The target was an Hpt domain-containing protein from Burkholderiales.

Target sequence: MTIVSVASFEDESEVLDRTSLAKLAQLDPSGQSRLVERVLTTYQGSLARLRQQIVVGGVGADPSALRMGVHTLKSSSASIGALQLSQLCAEVEQTLREGRTEQLPGLVAQLQREADRVDAAVRRLMAV

Starting binder sequence: KMSKRERILELLLSLYEAILHDFDEDVPEKYAKELEEELKDADEEFYDMVREELEFMLRIYRRNLRSFRRRRRRR

Folding the sequences together gives this model.
Amino acid sequence: MTIVSVASFEDESEVLDRTSLAKLAQLDPSGQSRLVERVLTTYQGSLARLRQQIVVGGVGADPSALRMGVHTLKSSSASIGALQLSQLCAEVEQTLREGRTEQLPGLVAQLQREADRVDAAVRRLMAV
Amino acid sequence: KMSKRERILELLLSLYEAILHDFDEDVPEKYAKELEEELKDADEEFYDMVREELEFMLRIYRRNLRSFRRRRRRR
């Protein structure tokens, strides 16, 4: 027996909570306005930009850039149902607020790995 | 030329774009007000769904803005 579903657990529903996107799809049931596609395309651009900002801030060079980057990514990820990524952004914010900078490299690495999963999930959804 | 529903969807998309790109602008509030005006007298299921989506997005946006504005709310 192949444990494919466990070993390759890249299901879009696990990375993206489908409730948010399903509501958008119901507003444009014919797809004529391409509402979901346009929201996801906008998110892709924002994700790429904010990830770069987080990389710069996360090396310890600019805590303000890191804070601003994760603050924006938290809300943008929540808006499309990327709830784990949004939660990781919130944890970085809290770590910065509490001054626990020794924990930042690990949290930022987790954040970037989850962002990869979100990016892949979004690309997979748009491929159909 | 756009129908009312198409206008509402364009406004909703504009709100998404504003939230996804803008942290410190009043642009999200502008689009939210325009959406509220378009929804004012409507009671069809479509408009209720848009109201739910608007409330969802504003909750996300305003929760984040409230965190930022705590330092600015001293009277």
């Amino acid at each position: 027996m192949t444990i494919v579903s466990v070993a390759s657990f890249e299901d879009e529903s696990e990375v993206l909570d489908r409730t948010s996107l399903a509501k958008l799809a119901q507003l444009d049931p014919s797809g004529q306005s391409r509402l979901v596609e346009r929201v996801l395309t906008t998110y892709q651009g924002s994700l790429a930009r904010l990830r770069q900002q987080i990389v710069v801030g996360g090396v310890g060079a600019d805590p303000s850039a890191l804070r601003m980057g994760v603050h924006t990514l938290k809300s943008s990820s929540a808006s499309i149902g990327a709830l784990q990524l949004s939660q990781l952004c919130a944890e970085v914010e809290q770590t910065l607020r509490e001054g626990r900078t020794e924990q930042l490299p690990g949290l930022v690495a987790q954040l970037q790995r989850e962002a990869d999963r979100v990016d892949a999930a979004v690309r997979r959804l748009m491929a159909v | 030329k756009m129908s009312k529903r198409e206008r509402i969807l364009e406004l909703l998309l504009s709100l998404y774009e504003a939230i996804l790109h803008d942290f410190d602008e009043d642009v999200p509030e502008k689009y939210a007000k325009e959406l509220e005006e378009e929804l004012k007298d409507a009671d069809e299921e479509f408009y209720d769904m848009v109201r739910e989506e608007l409330e969802f997005m504003l909750r996300i946006y305003r929760r984040n803005l409230r965190s930022f504005r705590r330092r600015r709310r001293r009277r």

Every structure and binding outcome described here was predicted by computation rather than measured.

## Mutant 1

Once Leu12Pro + His21Tyr was introduced into binder helix 1, the predicted interaction was severely undermined relative to the starting design, which served as the first reference. Leu12 had only grazed target Leu27, while His21 had rested on target Thr42 and Ser46. The mutant could not be placed reliably on the target. Proline may have disrupted the helix, although neither substitution was tested alone.

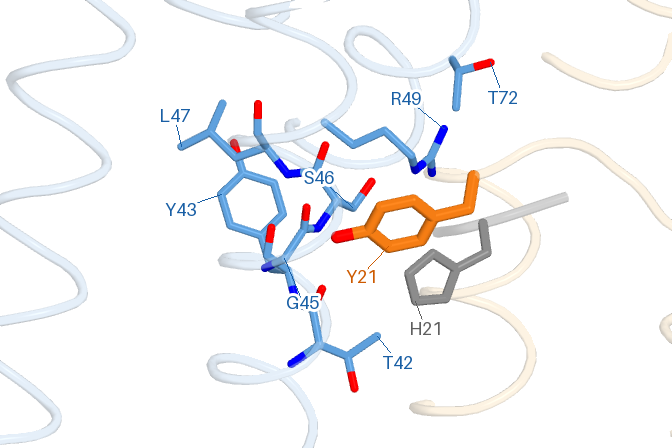
His21Tyr overlaid on the reference pose near target Thr42, Ser46 and Arg49, with the old side chain gray, the new one orange and target residues blue. In every panel, a dashed line is a polar contact in that particular model; a bond that most other predictions lack is treated as absent in the text.

## Mutant 2

Taken alone, Leu13Tyr was predicted to bind more tightly than the reference. Tyrosine kept the leucine's packing against target Arg38 and Val39 and added a hydrogen bond to target Thr42. A ring tipped with a hydroxyl probably suited this partly nonpolar, partly polar surface. The mutant became the reference.

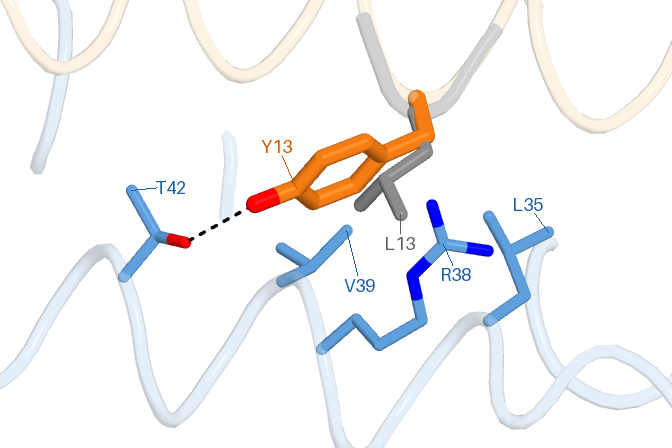
Leu13Tyr beside target Leu35, Arg38, Val39 and Thr42.

## Mutant 3

Leu9Thr was compared with the reference, and its computed binding was judged worse. In helix 1, Leu9 had lain against target Leu27 and Asp28. Threonine hydrogen-bonded to the backbone of target Leu27 and touched target Asp28, Ser33 and Leu35. The binder also shifted, and its Tyr16 left target Leu24 and Ser79, which may have outweighed the new contacts.

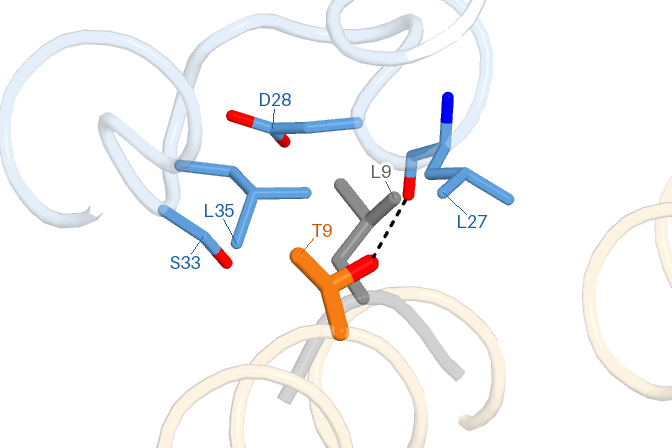
Leu9Thr beside target Leu27, Asp28, Ser33 and Leu35.

## Mutant 4

With Phe46Leu in helix 3, the modelled interaction was essentially preserved. The smaller leucine scarcely reached target Leu27, against which phenylalanine had packed, while binder Arg5 gained a hydrogen bond to that residue's backbone. The lost packing was apparently dispensable or compensated, and the reference was kept.

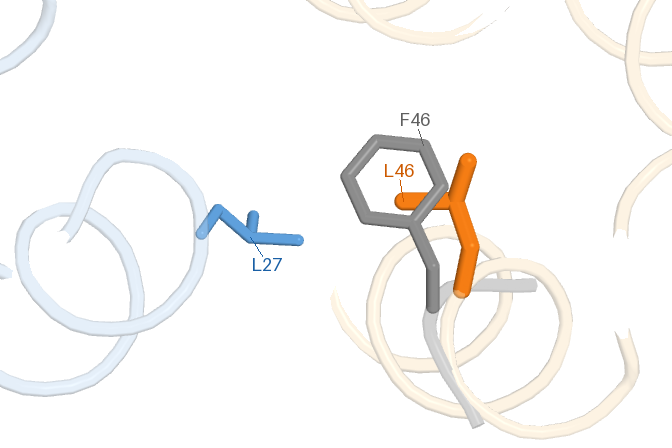
Phe46Leu beside target Leu27.

## Mutant 5

His21Leu + Asn64Ser was expected to bind more tightly than the reference. In helix 1, Leu21 stayed against target Thr42 but gave up the histidine's hydrogen bond to target Arg49. In helix 3, Ser64 retained hydrogen bonds to target His71 and Ser75 while shedding the asparagine's packing and its bond to target Lys74. Leucine may have suited the threonine's methyl group, or serine may have fitted its polar site more easily, but their contributions were not separated. Both were carried forward.

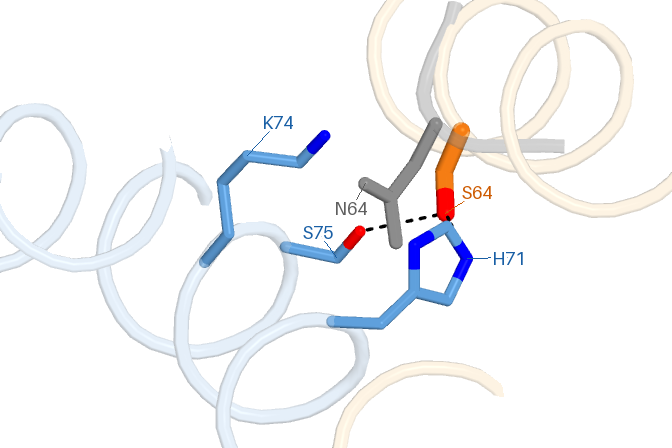
Asn64Ser beside target His71, Lys74 and Ser75.

## Mutant 6

Set against the reference, Phe56Glu was judged about equivalent in predicted binding. The helix 3 phenylalanine had touched target Ser20 and Ser79, whereas glutamate found no lasting partner. The ring's contact with these small polar residues therefore seemed to contribute little. The substitution was not retained.

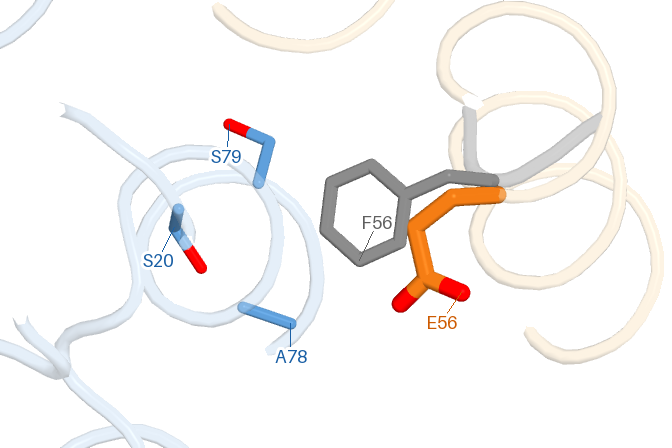
Phe56Glu near target Ser20, Ala78 and Ser79.

## Mutant 7

Once Leu20Thr + Phe46Met was made, the predicted interaction was greatly weakened. In helix 1, Thr20 kept the leucine's contacts with target Thr42, Ser46 and Ser76 but lost target Tyr43. Met46 no longer held target Leu27. Because reduced packing at position 46 had been tolerated in mutant 4, the shorter, more polar residue at position 20 was the likelier cause, though this remained unproven.

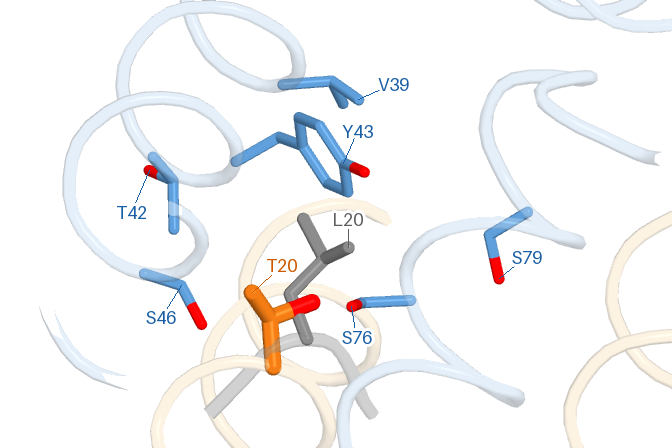
Leu20Thr among target Val39, Thr42, Tyr43, Ser46 and Ser76.

## Mutant 8

Glu10Ala + Met49Phe was predicted to bind far less tightly than the reference. Glu10 in helix 1 had formed a salt bridge with target Arg38, and Met49 in helix 3 had lain against target Gln26 and Leu27. No dependable bound arrangement emerged for the mutant. Removing the charge pair, replacing a flexible chain with a rigid ring, or both could have been responsible.

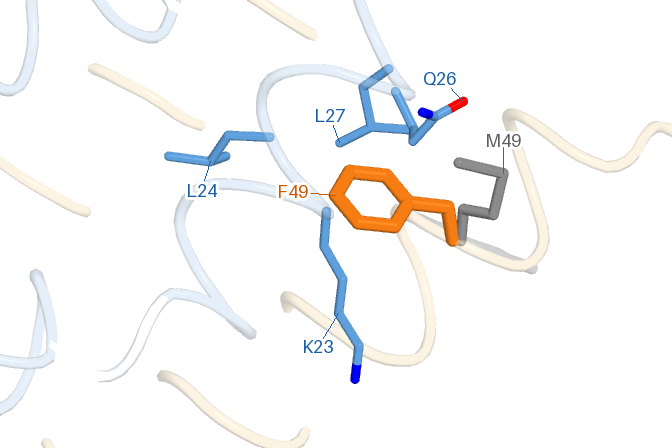
Met49Phe overlaid on the reference pose near target Lys23, Leu24, Gln26 and Leu27.

## Mutant 9

Leu12Trp + Met57Leu was assessed against the reference, and its modelled binding was far worse. Leu12 had only brushed the target, whereas tryptophan pressed against target Leu24, Leu35 and Val39. In helix 3, Leu57 lost the methionine's contact with target Ser79. The binder moved, separating its Tyr16 from target Leu24 and its Leu20 from target Thr42 and Tyr43. The bulky indole may have acted as a wedge, gaining contacts at its neighbors' expense.

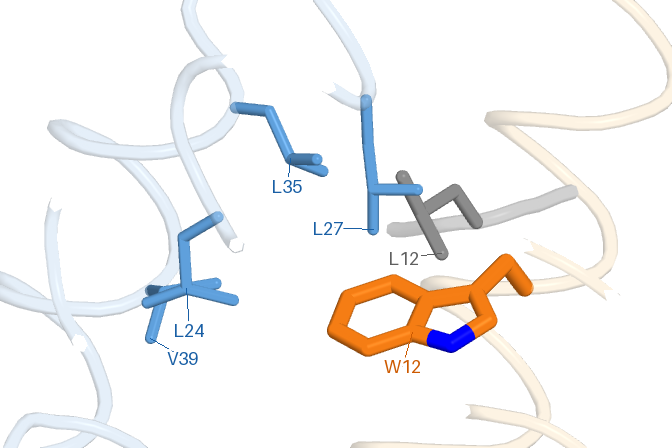
Leu12Trp among target Leu24, Leu27, Leu35 and Val39.

## Mutant 10

With Tyr13Thr + Arg71Gln, the computed interaction was sharply undermined. Thr13 still touched target Arg38 but lost the tyrosine's packing on target Val39 and hydrogen bond to target Thr42. In the binder's terminal loop, Gln71 removed a positive charge near target Arg67. Any relief of repulsion was apparently too small to offset the loss of the tyrosine.

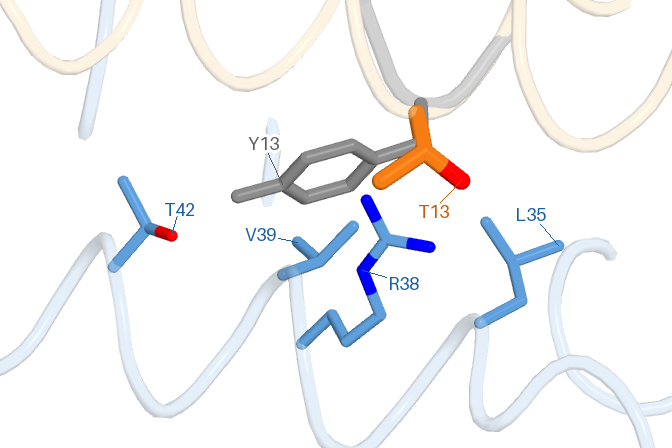
Tyr13Thr beside target Leu35, Arg38, Val39 and Thr42.

## Mutant 11

Phe46Tyr + Glu53Val was expected to bind more tightly than the reference. Tyr46 kept a ring against target Leu27 and added a hydrogen bond to its backbone. Further along helix 3, Glu53 had rested on target Leu24, whereas valine only skimmed target Lys23, Leu24 and Leu27. Either the new bond or the removal of a charge beside these leucines could have helped. The double mutant became the reference.

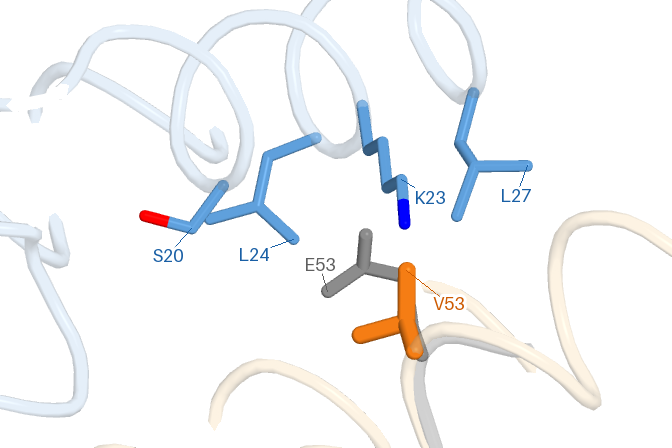
Glu53Val near target Ser20, Lys23, Leu24 and Leu27.

## Mutant 12

Val50Ala + Arg71Tyr was judged roughly equal to the reference in predicted binding. In helix 3, alanine reached target Leu27 as valine had, and neither residue at binder position 71 made a persistent contact. The interface thus changed little, and neither substitution was kept.

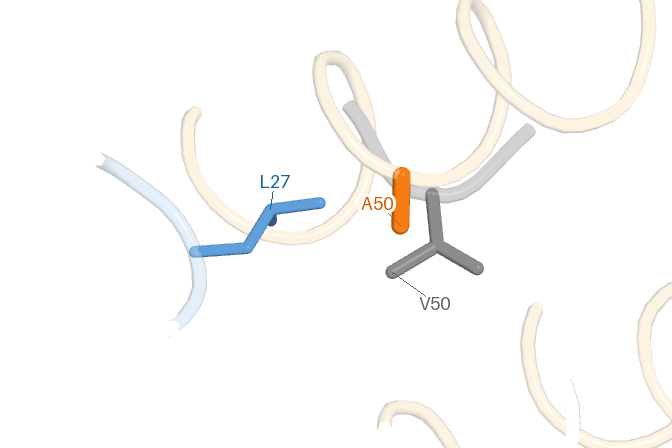
Val50Ala beside target Leu27.

## Mutant 13

Once Tyr13Met + Tyr16Leu was made in helix 1, the modelled interaction was much weaker. Met13 packed against target Leu35, Arg38 and Val39 but lacked the hydrogen bond to target Thr42. Leu16 retained target Leu24 and Val39 but lost target Ser79, as did binder Phe56. Nonpolar packing alone seemed a poor replacement for the two tyrosines, although their separate shares were unknown.

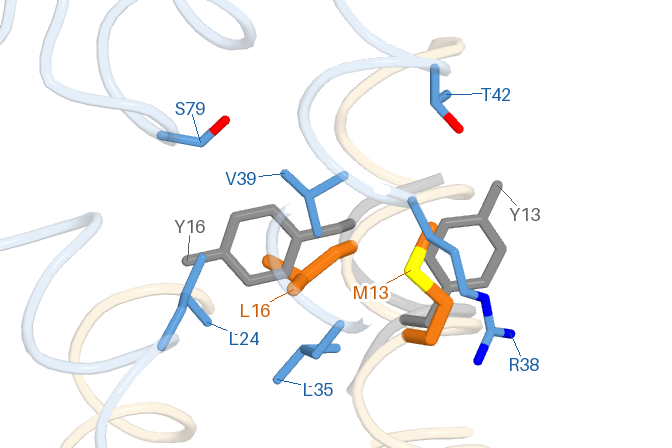
Tyr13Met + Tyr16Leu among target Leu24, Arg38, Val39, Thr42 and Ser79.

## Mutant 14

Leu20Ile + Leu21Asn was predicted to bind less tightly than the reference. Ile20 kept target Thr42 and Ser76 but lost target Val39 and Tyr43, along with the backbone hydrogen bond to target Ser46. Asn21 made only glancing contact with target Thr42, where leucine had packed. As in mutant 7, a side chain branching close to the backbone at position 20 seemed to lack leucine's reach, though the asparagine may also have contributed.

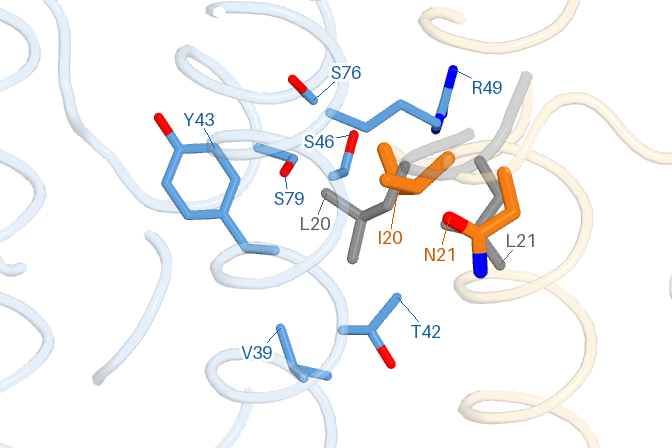
Leu20Ile + Leu21Asn among target Val39, Thr42, Tyr43, Ser46, Arg49 and Ser76.

## Mutant 15

Tyr13Ser + Phe68Gln was weighed against the reference, and its computed binding was worse. Ser13 hydrogen-bonded to target Arg38 but gave up the tyrosine's packing and its bond to target Thr42. In the terminal loop, Gln68 touched target His71, whereas phenylalanine had lacked a stable partner. These gains probably could not replace the ring at position 13.

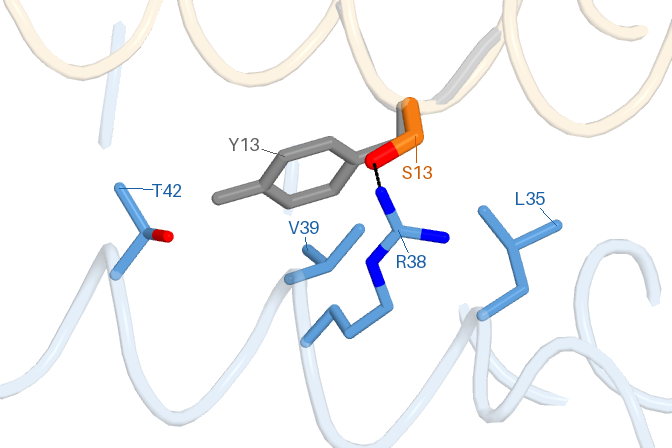
Tyr13Ser beside target Leu35, Arg38, Val39 and Thr42.

## Mutant 16

When Leu9Thr was made again, now in the current reference, the predicted interaction was approximately preserved. Threonine exchanged the leucine's packing on target Leu27, Asp28 and Ser33 for a hydrogen bond to target Ser33 and contact with target Leu35. In contrast to mutant 3, binder Tyr16 kept its contacts, suggesting that the cost of this substitution depended on the surrounding sequence. Leu9 was retained.

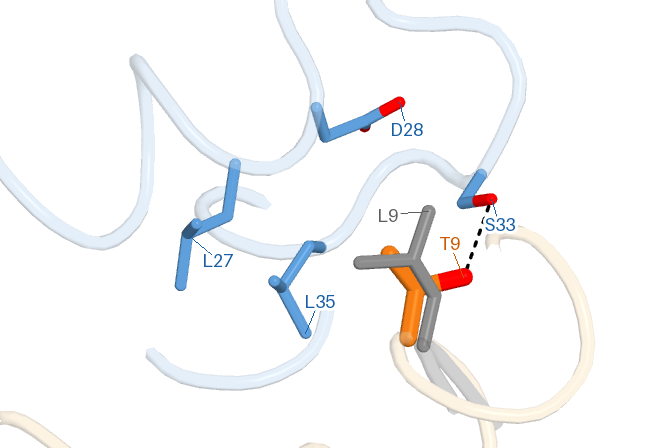
Leu9Thr near target Leu27, Asp28, Ser33 and Leu35.

## The resulting design

The best design was mutant 11, which carried Leu13Tyr + His21Leu + Phe46Tyr + Glu53Val + Asn64Ser. Its predicted binding was far better than that of the starting design, and its interface was modelled with confidence.

Final binder sequence: KMSKRERILELLYSLYEAILLDFDEDVPEKYAKELEEELKDADEEYYDMVREVLEFMLRIYRRSLRSFRRRRRRR

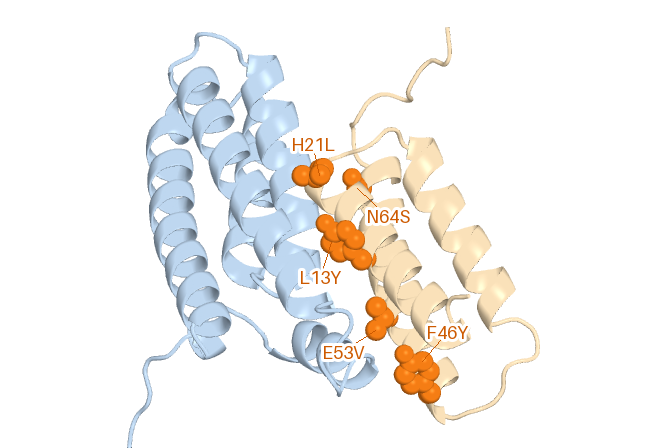
The whole final complex, with the target pale blue, the binder pale orange and side chains that differ from the start as orange spheres.

On binder helix 1, the predictions most clearly favor tyrosine at position 13, packed against target Arg38 and Val39 and hydrogen-bonded to target Thr42. Paired substitutions also support keeping Tyr16 across target Leu24, Val39 and Ser79, Leu20 against target Tyr43 and, less certainly, acidic Glu10 opposite target Arg38.

On helix 3, they favor Tyr46 against target Leu27 together with nonpolar Val53, and small, polar Ser64 near target His71 together with Leu21 on helix 1. Binder positions 50, 56 and 71 appear more permissive.

The predictions disfavor small residues at position 13, β-branched residues at position 20, and proline or tryptophan at position 12, although each was tested only alongside another substitution. They also argue against new contacts that come at the price of displacing binder Tyr16 or Leu20.